# Redesigning a minibinder against a Deinococcus rhodanese-related sulfurtransferase

The target is a rhodanese-related sulfurtransferase from Deinococcus; the sequence used may be one domain of it.

Target sequence: MTDPASSPAAWPFGPDVTIVDIRAQELRFREPLEKLLANPVVPMSLERIEKKNHGLSGRVVVVCEVGLRSNVAAMYLRADGLDAEHLPGGARALRRDSLT

Starting minibinder, the first best design so far: MKKIMKEILKELEKILKKVDDKHKEQFKEDVQFIKRQIKKNEKGGKKSDIQTLNLIKAIIKEMIVDMEYFGENRLARQLKRIVSLIKRVLKENQ

Modelled complex:
């Protein structure tokens, strides 16, 4: 588990946000974000976010594999009034950075 | 642009039928999301059509990445052709 104080360069948000992981179940299972970052990780879907059936609050960062699906999801969350962002480059960028 | 979106949806549904069953659920969700955006845009004008095509393009690009991760490279190439079509339509309507 990655120490939040020494987070990868591809993670610019620090320790005080919740990660909203909207990747496919197989990716979430095989490549868990919990191995890369100490932030709380909540599994979620774009569909639930779109339909306002998410229950999220506080400051969140949405993560998908390369940052495109999550950019769309973050738009919906901001429209719902949340302090929401997405991770540009996605989980792929985090994994690449963690290997160095 | 609405006719093109409906053709894109038809092609996405054909591609979905070919996906390995163990990966199919995620792509089903993506296609259903796209279908809902097309339906919400039925009465939209040109600006709304452009916004919807950009959303569809973003989702398909992420589907391509997932398909390549899962080894579905033939299907990923089919999706890349759909992205190319969307880019041309967007350029023609600027």
């Amino acid at each position: 588990m990655t120490d939040p104080a020494s987070s990868p360069a591809a993670w610019p948000f620090g320790p005080d946000v919740t990660i909203v992981d909207i990747r496919a179940q197989e990716l979430r299972f095989r490549e868990p974000l919990e191995k890369l970052l100490a932030n709380p990780v909540v599994p979620m879907s774009l569909e639930r976010i779109e339909k306002k059936n998410h229950g999220l609050s506080g400051r969140v960062v949405v993560v998908c594999e390369v940052g495109l699906r999550s950019n769309v999801a973050a738009m919906y969350l901001r429209a719902d009034g949340l302090d929401a962002e997405h991770l540009p480059g996605g989980a792929r960028a985090l994994r690449r950075d963690s290997l160095t | 642009m609405k006719k093109i979106m409906k053709e894109i949806l038809k092609e996405l549904e054909k591609i979905l039928k070919k996906v390995d069953d163990k990966h199919k659920e995620q792509f089903k969700e993506d296609v259903q999301f796209i279908k809902r955006q097309i339906k919400k845009n039925e009465k939209g004008g040109k600006k709304s059509d452009i916004q919807t095509l950009n959303l569809i393009k973003a989702i398909i690009k992420e589907m391509i990445v997932d398909m390549e991760y899962f080894g579905e490279n033939r299907l990923a190439r089919q999706l890349k052709r759909i992205v190319s079509l969307i880019k041309r339509v967007l350029k023609e309507n600027q």

The structures here are computed models, and modelled interface scores, not laboratory affinities, decide every outcome.

## Step 1: Asp66Glu and Phe70Ile

Both mutations sit on the binder's helix 3. Asp66 forms a salt bridge with the target's Arg69, and Phe70 lies against the target's Glu26. Asp66Glu keeps the negative charge on a longer side chain; Phe70Ile swaps an aromatic ring for a smaller, branched aliphatic group.

The modelled interface deteriorates sharply, and the starting design stays the best so far. Glu66 still pairs with Arg69, but Ile70 has no lasting contact with the target. The lost aromatic contact is the likelier cause, though the two mutations are not separated here.

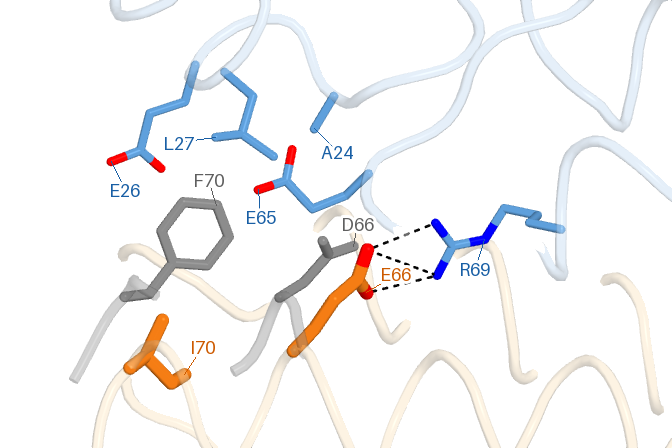
Asp66Glu and Phe70Ile near target residues Ala24, Glu26, Leu27, Glu65 and Arg69, with the old side chains gray, the new ones orange and the target's residues blue. The close-ups each come from a single predicted structure, whose polar contacts are dashed; the text goes by what most predictions agree on, which may be fewer bonds.

## Step 2: Arg36Leu and Asp66Glu

Arg36, on helix 2, forms a salt bridge with the target's Glu50 and lies along the target's Lys51, despite their like charges. Leucine in its place is uncharged and greasy. Asp66Glu returns, again starting from an aspartate paired with the target's Arg69.

Predicted affinity falls by a large margin, so neither mutation is carried forward. The model does not settle on a trustworthy placement of the binder, which leaves no new contacts to interpret. Losing the positive charge opposite Glu50 probably hurts, since Asp66Glu at least preserves its own charge.

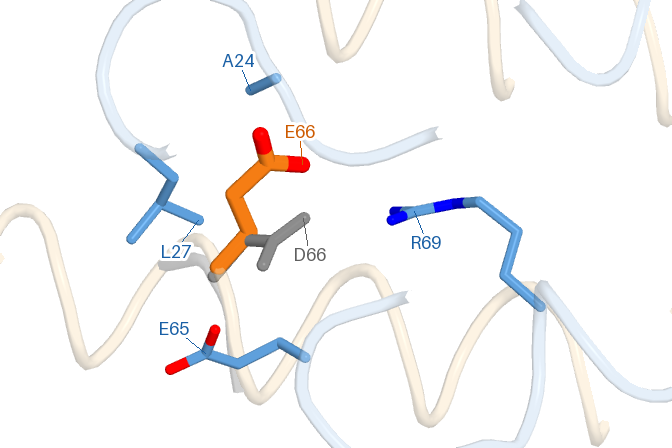
Asp66Glu, laid onto the earlier design's pose, near target residues Ala24, Leu27, Glu65 and Arg69.

## Step 3: Lys61Gln and Glu62Lys

These neighbors are on helix 3. Lys61 rests against the target's Leu68. Glu62 does far more: it touches the target's Cys64 and Arg69, forms a salt bridge with Arg69, and its side chain hydrogen-bonds to the target backbone at Glu65, Val66, Leu68 and Arg69. Lys61Gln removes a charge, while Glu62Lys reverses one.

The variant is computed to be very unfavorable, and the starting design remains the best so far. Again the model gives no dependable pose. A plausible reason is repulsion: a lysine at 62 would put a positive charge where the target already presents Arg69.

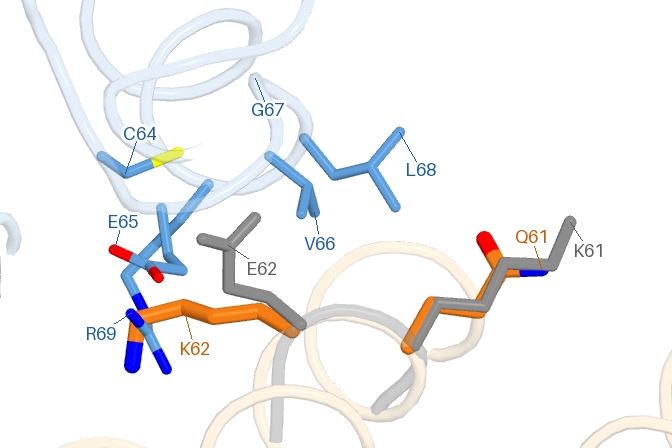
Lys61Gln and Glu62Lys, laid onto the earlier design's pose, near target residues Cys64, Glu65, Val66, Gly67, Leu68 and Arg69.

## Step 4: Gln26Tyr and Glu62Asp

Gln26, on helix 2, lies against the target's Ala24 and hydrogen-bonds to its backbone. Glu62 is the same richly connected residue as before, but this mutation keeps its negative charge and only shortens the side chain.

Computed binding goes down steeply, and both mutations are dropped. Tyr26 still touches Ala24 and gains a hydrogen bond to the target's Arg69. Asp62 keeps the salt bridge with Arg69 and touches Leu68, but of its four backbone partners only Arg69 remains. Nearby, the binder's Val65 loses the target's Glu65. The shorter acid probably cannot reach all that glutamate reaches, although Gln26Tyr may contribute.

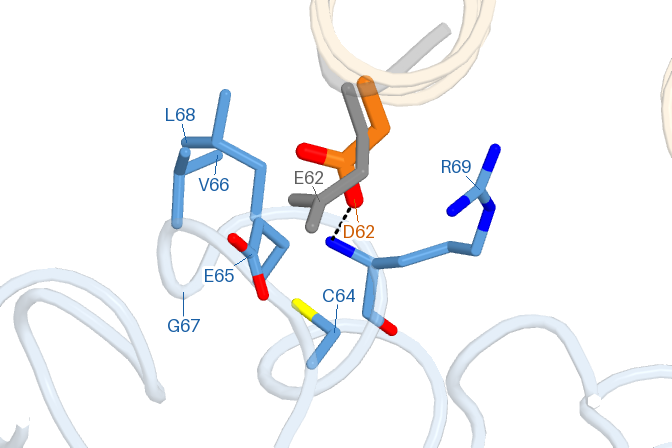
Glu62Asp near target residues Cys64, Glu65, Val66, Gly67, Leu68 and Arg69.

## Step 5: Met63Gln and Phe70Trp

Met63, on helix 3, only grazes the target's Arg69. Phe70 rests against the target's Glu26, and tryptophan would offer a larger aromatic group there.

The modelled interaction gets plainly weaker, so the starting design is kept. Gln63 grazes Arg69 just as methionine did, while Trp70 has only a marginal touch on Glu26. Aromatic character alone does not seem to be enough at position 70; the bulkier ring may fit less well.

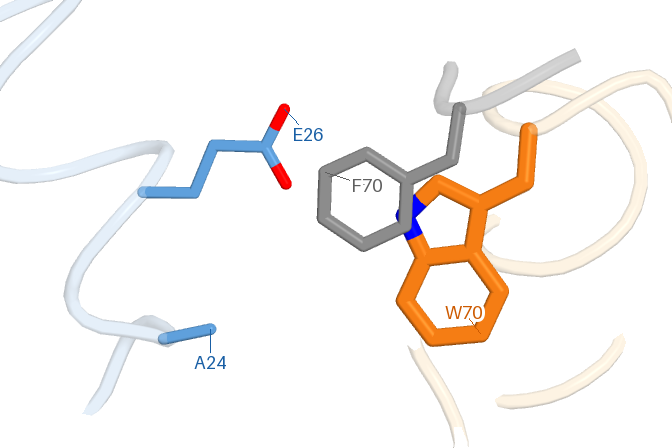
Phe70Trp near target residues Ala24 and Glu26.

## Step 6: Lys40Ala and Lys61Met

Lys40, on helix 2, forms a salt bridge with the target's Glu50, and alanine cannot replace it. Lys61, on helix 3, lies against the target's Leu68, where methionine offers an uncharged, greasy side chain.

The predicted interface is essentially unchanged, and the starting design stays in place. Ala40 makes no lasting contact, while Met61 keeps the contact with Leu68. The binder's Arg36 and Gln37 also engage Glu50, which may make Lys40 partly redundant, but a small loss at one position could equally be hidden by a small gain at the other.

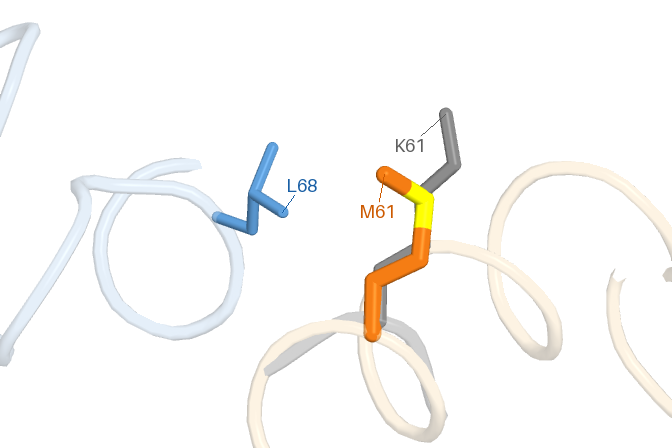
Lys61Met near target residue Leu68.

## Step 7: Leu55Phe and Phe70His

Leu55, on helix 3, sits against the target's Val72. Phenylalanine is larger there. At position 70, histidine keeps an aromatic ring but makes it smaller and more polar than the phenylalanine that meets the target's Glu26.

Predicted affinity decreases greatly, and neither mutation is retained. Phe55 trades Val72 for the target's Met75, and His70 merely brushes Glu26. Elsewhere the binder's Glu62 gains the target's Val66, but His23 loses its hydrogen bond to Glu26 and Val65 loses the target's Glu65. The larger ring at 55 may not fit where leucine did, and the weakened contact at 70 probably adds to the damage.

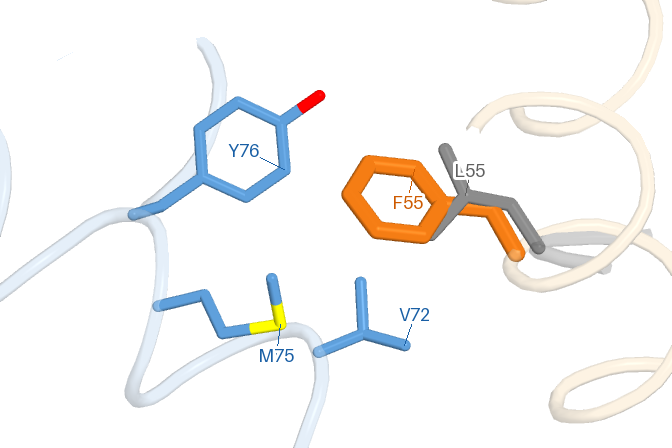
Leu55Phe near target residues Val72, Met75 and Tyr76.

## Step 8: Arg36Ile and Tyr69His

Arg36 is the helix 2 residue that pairs with the target's Glu50 and lies along Lys51. Tyr69, on helix 3, touches the target's Leu27 and hydrogen-bonds to the target's Glu31. Isoleucine removes the charge at 36; histidine puts a smaller, more polar ring at 69.

The modelled interface gets much worse, leaving the starting design as the best so far. No reliable pose emerges, so the new contacts cannot be read. As with leucine, an aliphatic residue at 36 offers nothing to balance Glu50's charge, which is a likely part of the problem; the share due to Tyr69His is unknown.

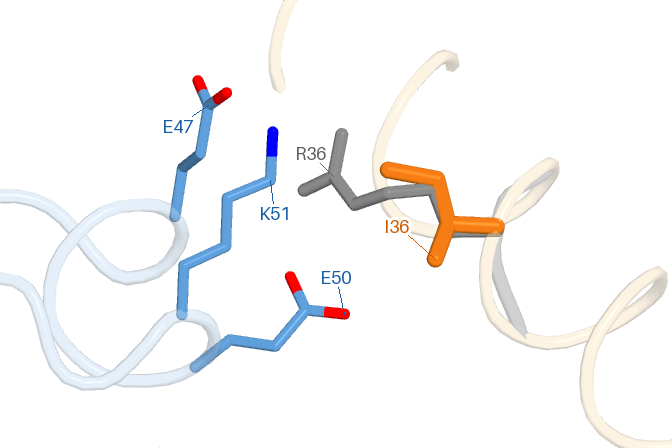
Arg36Ile, laid onto the earlier design's pose, near target residues Glu47, Glu50 and Lys51.

## Step 9: Val65Gln and Phe70His

Val65, on helix 3, touches the target's Glu65 and Val66; glutamine is longer and polar. Phe70His appears again, now with a different partner.

This pair is computed to be unfavorable, and it is not carried forward. Gln65 keeps Val66 but loses Glu65, and His70 has no lasting contact. The surroundings shift as well: the binder's Gln26 moves from Ala24 to Arg69, Glu62 gains Val66 and Leu68, Lys61 loses Leu68, and His23 loses its hydrogen bond to Glu26. A polar ring seems a poor substitute for phenylalanine at 70, but Val65Gln may also weaken the interface.

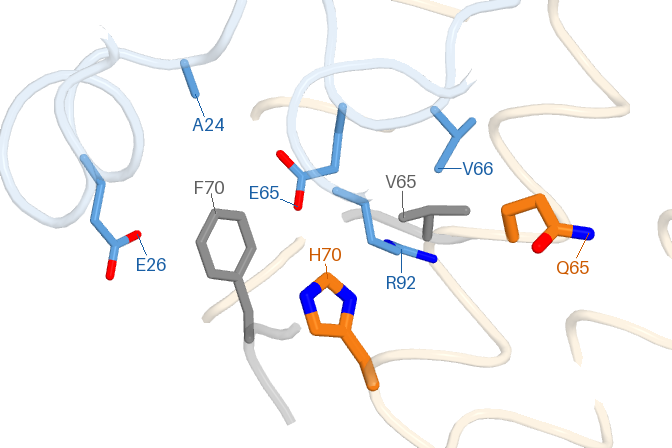
Val65Gln and Phe70His near target residues Ala24, Glu26, Glu65, Val66 and Arg92.

## Step 10: Val65Ala and Asp66Glu

Val65 again starts from its contacts with the target's Glu65 and Val66, and alanine trims it to a single methyl group. Asp66 starts from its salt bridge with the target's Arg69, and glutamate lengthens it.

The modelled interaction gets stronger, and this variant becomes the best design so far, with both mutations carried forward. Ala65 keeps Val66. Glu66 keeps the salt bridge and also touches the target's Leu27, perhaps because its side chain is longer. Around them, the binder's Glu62 gains Glu65 and Val66, and Tyr69 gains Glu31, while Gln37 loses its hydrogen bond to the target's Tyr76. The gain belongs to the pair.

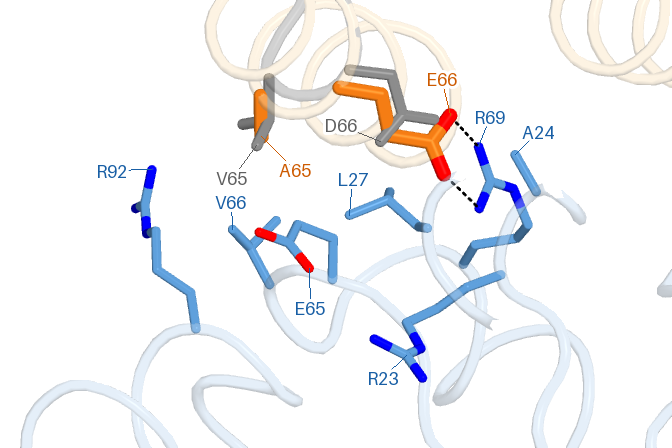
Val65Ala and Asp66Glu near target residues Arg23, Ala24, Leu27, Glu65, Val66, Arg69 and Arg92.

## Step 11: Asn41Ser and Ala65Val

Asn41, on helix 2, has no lasting contact with the target. Ala65 touches the target's Val66, and this mutation restores the original valine while Glu66 stays.

Computed binding goes down, so Ala65 and Asn41 are kept. Ser41 remains without contact and Val65 still meets Val66, but the binder's Glu62 loses its own contact with Val66. The larger side chain at 65 may crowd its surroundings. Asn41Ser cannot be fully excluded as a cause.

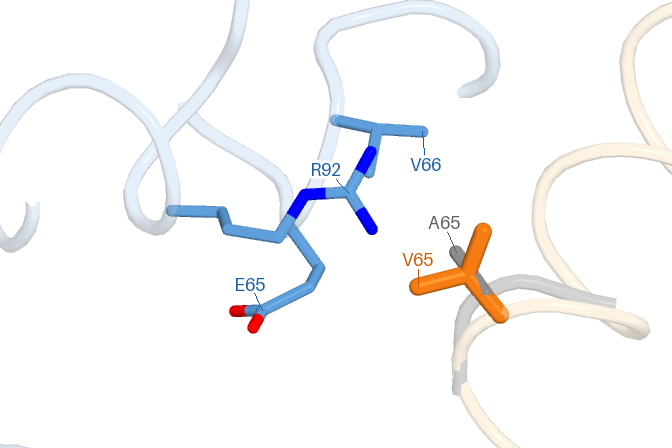
Ala65Val near target residues Glu65, Val66 and Arg92.

## Step 12: Glu62Asp and Ala65Gly

In the best design so far, Glu62 touches the target's Cys64, Glu65, Val66 and Arg69, and hydrogen-bonds to the backbone of Glu65, Val66, Leu68 and Arg69. Aspartate shortens it. Ala65Gly removes the methyl group that meets the target's Val66.

The modelled interface deteriorates, and the design from Step 10 holds its place. Asp62 loses contact with Glu65, and its backbone hydrogen bonds now go to Glu65, Val66 and Gly67. Gly65 only skims Glu65, Val66 and Arg92. Two gains, the binder's Ala58 against Leu68 and its Glu68 in a salt bridge with Arg92, do not compensate. The shorter acid and the missing methyl are both plausible causes.

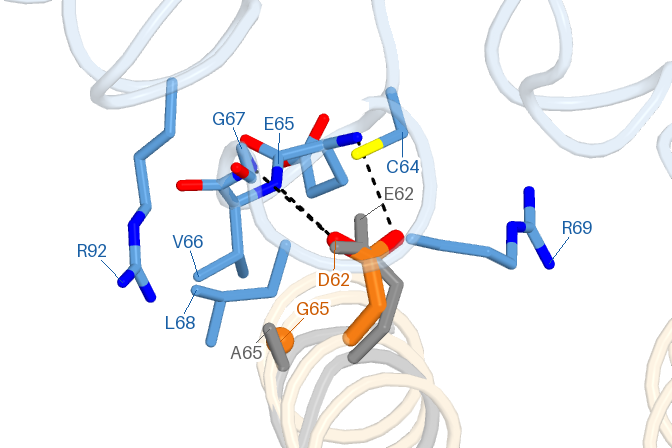
Glu62Asp and Ala65Gly near target residues Cys64, Glu65, Val66, Gly67, Leu68, Arg69 and Arg92.

## Step 13: Glu62Lys and Phe70Leu

Glu62 still has its wide set of contacts around the target's residues 64 to 69. Phe70 now touches both Glu26 and Leu27 of the target. One mutation reverses a charge; the other replaces a ring with an aliphatic side chain.

Predicted affinity drops severely, and both original residues stay. The binder has no dependable modelled position, so there are no contacts to compare. Lysine near the target's Arg69 is again a likely source of repulsion, with the loss of the ring at 70 a possible second cause.

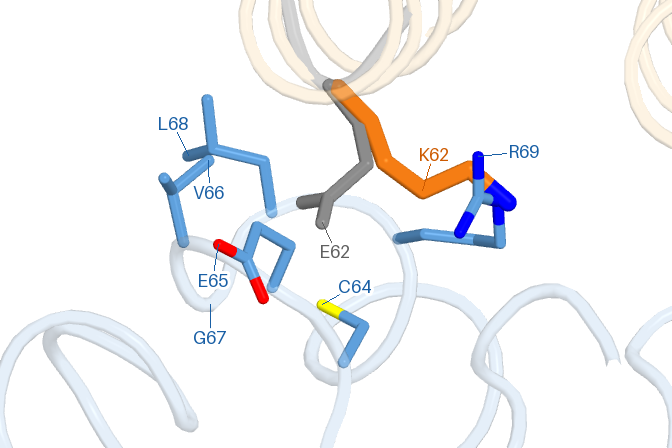
Glu62Lys, laid onto the earlier design's pose, near target residues Cys64, Glu65, Val66, Gly67, Leu68 and Arg69.

## Step 14: Ile4Thr and Lys47Tyr

Neither residue has a lasting contact with the target. Ile4 is on helix 1, and Lys47 is in a loop. Threonine is more polar than isoleucine, and tyrosine brings an aromatic ring in place of a charge.

The modelled interface improves, making this the best design so far, and both mutations are carried forward. Thr4 still makes no contact, and Tyr47 just reaches the target's Met75. The binder's Ile59 gains Val72, while Glu62 loses Val66. These modest changes do not clearly explain the gain, and nothing separates the two mutations.

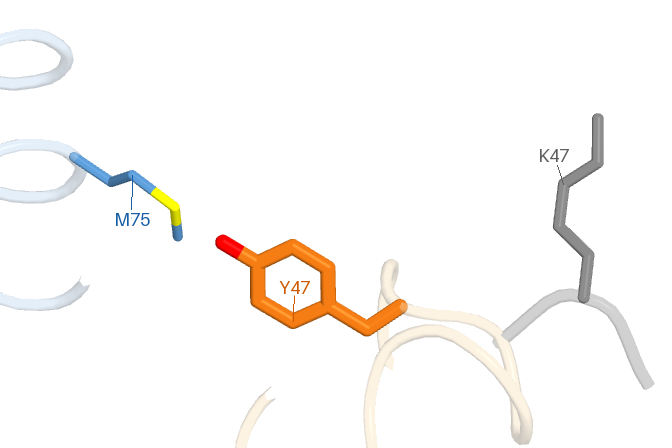
Lys47Tyr near target residue Met75, with the old binder laid onto the new pose.

## Step 15: Glu62Asn and Tyr69Met

Glu62 touches the target's Cys64, Glu65 and Arg69 and keeps its four backbone hydrogen bonds. Tyr69 touches Leu27, Arg30 and Glu31, and hydrogen-bonds to Glu31. Asparagine removes the charge at 62; methionine removes the ring and hydroxyl at 69.

The result is computed to be strongly unfavorable, so the design from Step 14 stands. Asn62 touches Cys64, Val66 and Arg69 but hydrogen-bonds only to the backbone of Glu65. Met69 keeps Leu27, and its own backbone hydrogen-bonds to Arg30, but Glu31 is lost. The binder's Glu66 also loses its salt bridge with Arg69, Gln26 loses Arg69, and Ala65 loses Val66. New contacts from Asp30 to Arg69 and Ala58 to Leu68 do not make up for this. Losing the acid at 62 and the tyrosine at 69 probably both matter.

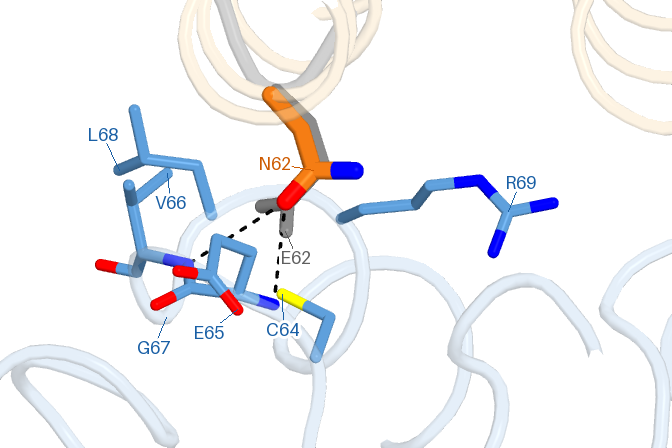
Glu62Asn near target residues Cys64, Glu65, Val66, Gly67, Leu68 and Arg69.

## Step 16: Ala58Ile and Phe70Ile

Ala58, on helix 3, grazes the target's Leu68 and Val72, and isoleucine adds greasy bulk. Phe70 touches Glu26 and Leu27, and isoleucine is tried there again.

The modelled interaction becomes far weaker, and neither mutation is kept. Ile58 does gain a firmer contact with Leu68, and the binder's Glu62 gains a salt bridge with Arg69. However, Ile70 only skims Glu26, Leu27 and Arg30, and the binder's Phe33 loses Val72. Replacing the ring at 70 is a likely cause, while the added bulk at 58 may also disturb the fit.

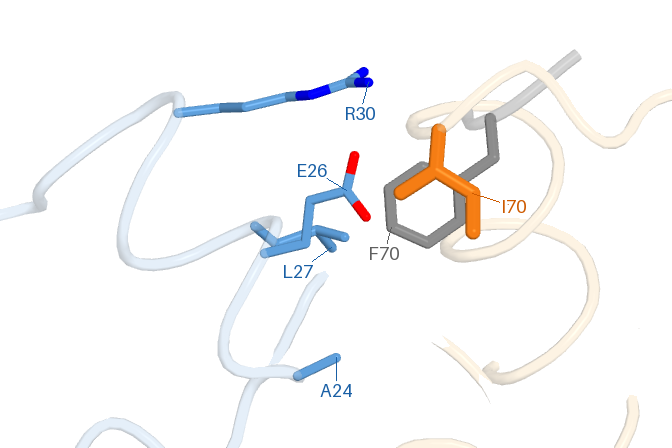
Phe70Ile near target residues Ala24, Glu26, Leu27 and Arg30.

## The best design overall

The best design is the one from Step 14. It differs from the start by Ile4Thr, Lys47Tyr, Val65Ala and Asp66Glu, and its modelled interface is better than the starting one.

Final sequence: MKKTMKEILKELEKILKKVDDKHKEQFKEDVQFIKRQIKKNEKGGKYSDIQTLNLIKAIIKEMIAEMEYFGENRLARQLKRIVSLIKRVLKENQ

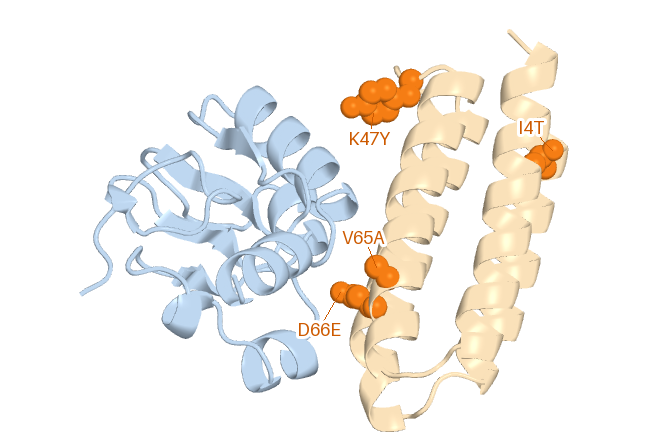
The whole final complex, with the target pale blue, the binder pale orange and the side chains that differ from the start shown as orange spheres.

## What this target wants from a binder

The predictions favor a binder that matches charge on two patches and fits snugly between them. Nearly all mutations came in pairs, so these lessons are tendencies, not isolated effects.

Around the target's Arg69, the predictions favor acids. Position 62 appears to want glutamate: lysine, aspartate and asparagine all accompany losses, and lysine does so severely both times. Glutamate at 66 is part of an improvement, but it also appears in two poor pairs, so it does not rescue a damaged interface.

Around the target's Glu50, a positive charge at 36 looks important, since leucine and isoleucine both accompany large losses. Lys40 seems more dispensable, and methionine is tolerated at 61, at least when those two changes come together.

Near the target's Glu26, Leu27 and Glu31, keep Phe70 and Tyr69. Isoleucine, leucine, histidine and tryptophan at 70 all come with losses, as do histidine and methionine at 69. Position 65 seems to want something small: alanine does better than valine, glutamine or glycine in the pairs tried. Leu55 is also best left alone, since phenylalanine there accompanies a large loss.

His23, Asp30, Phe33, Gln37 and Ile59 also contact the target in the final model, but they were never mutated, so their importance remains untested. The benefit of Thr4 and Tyr47 is predicted but not explained by contacts. Above all, avoid a positive charge facing Arg69, a greasy side chain in place of Arg36, and a substitute for the ring of Phe70.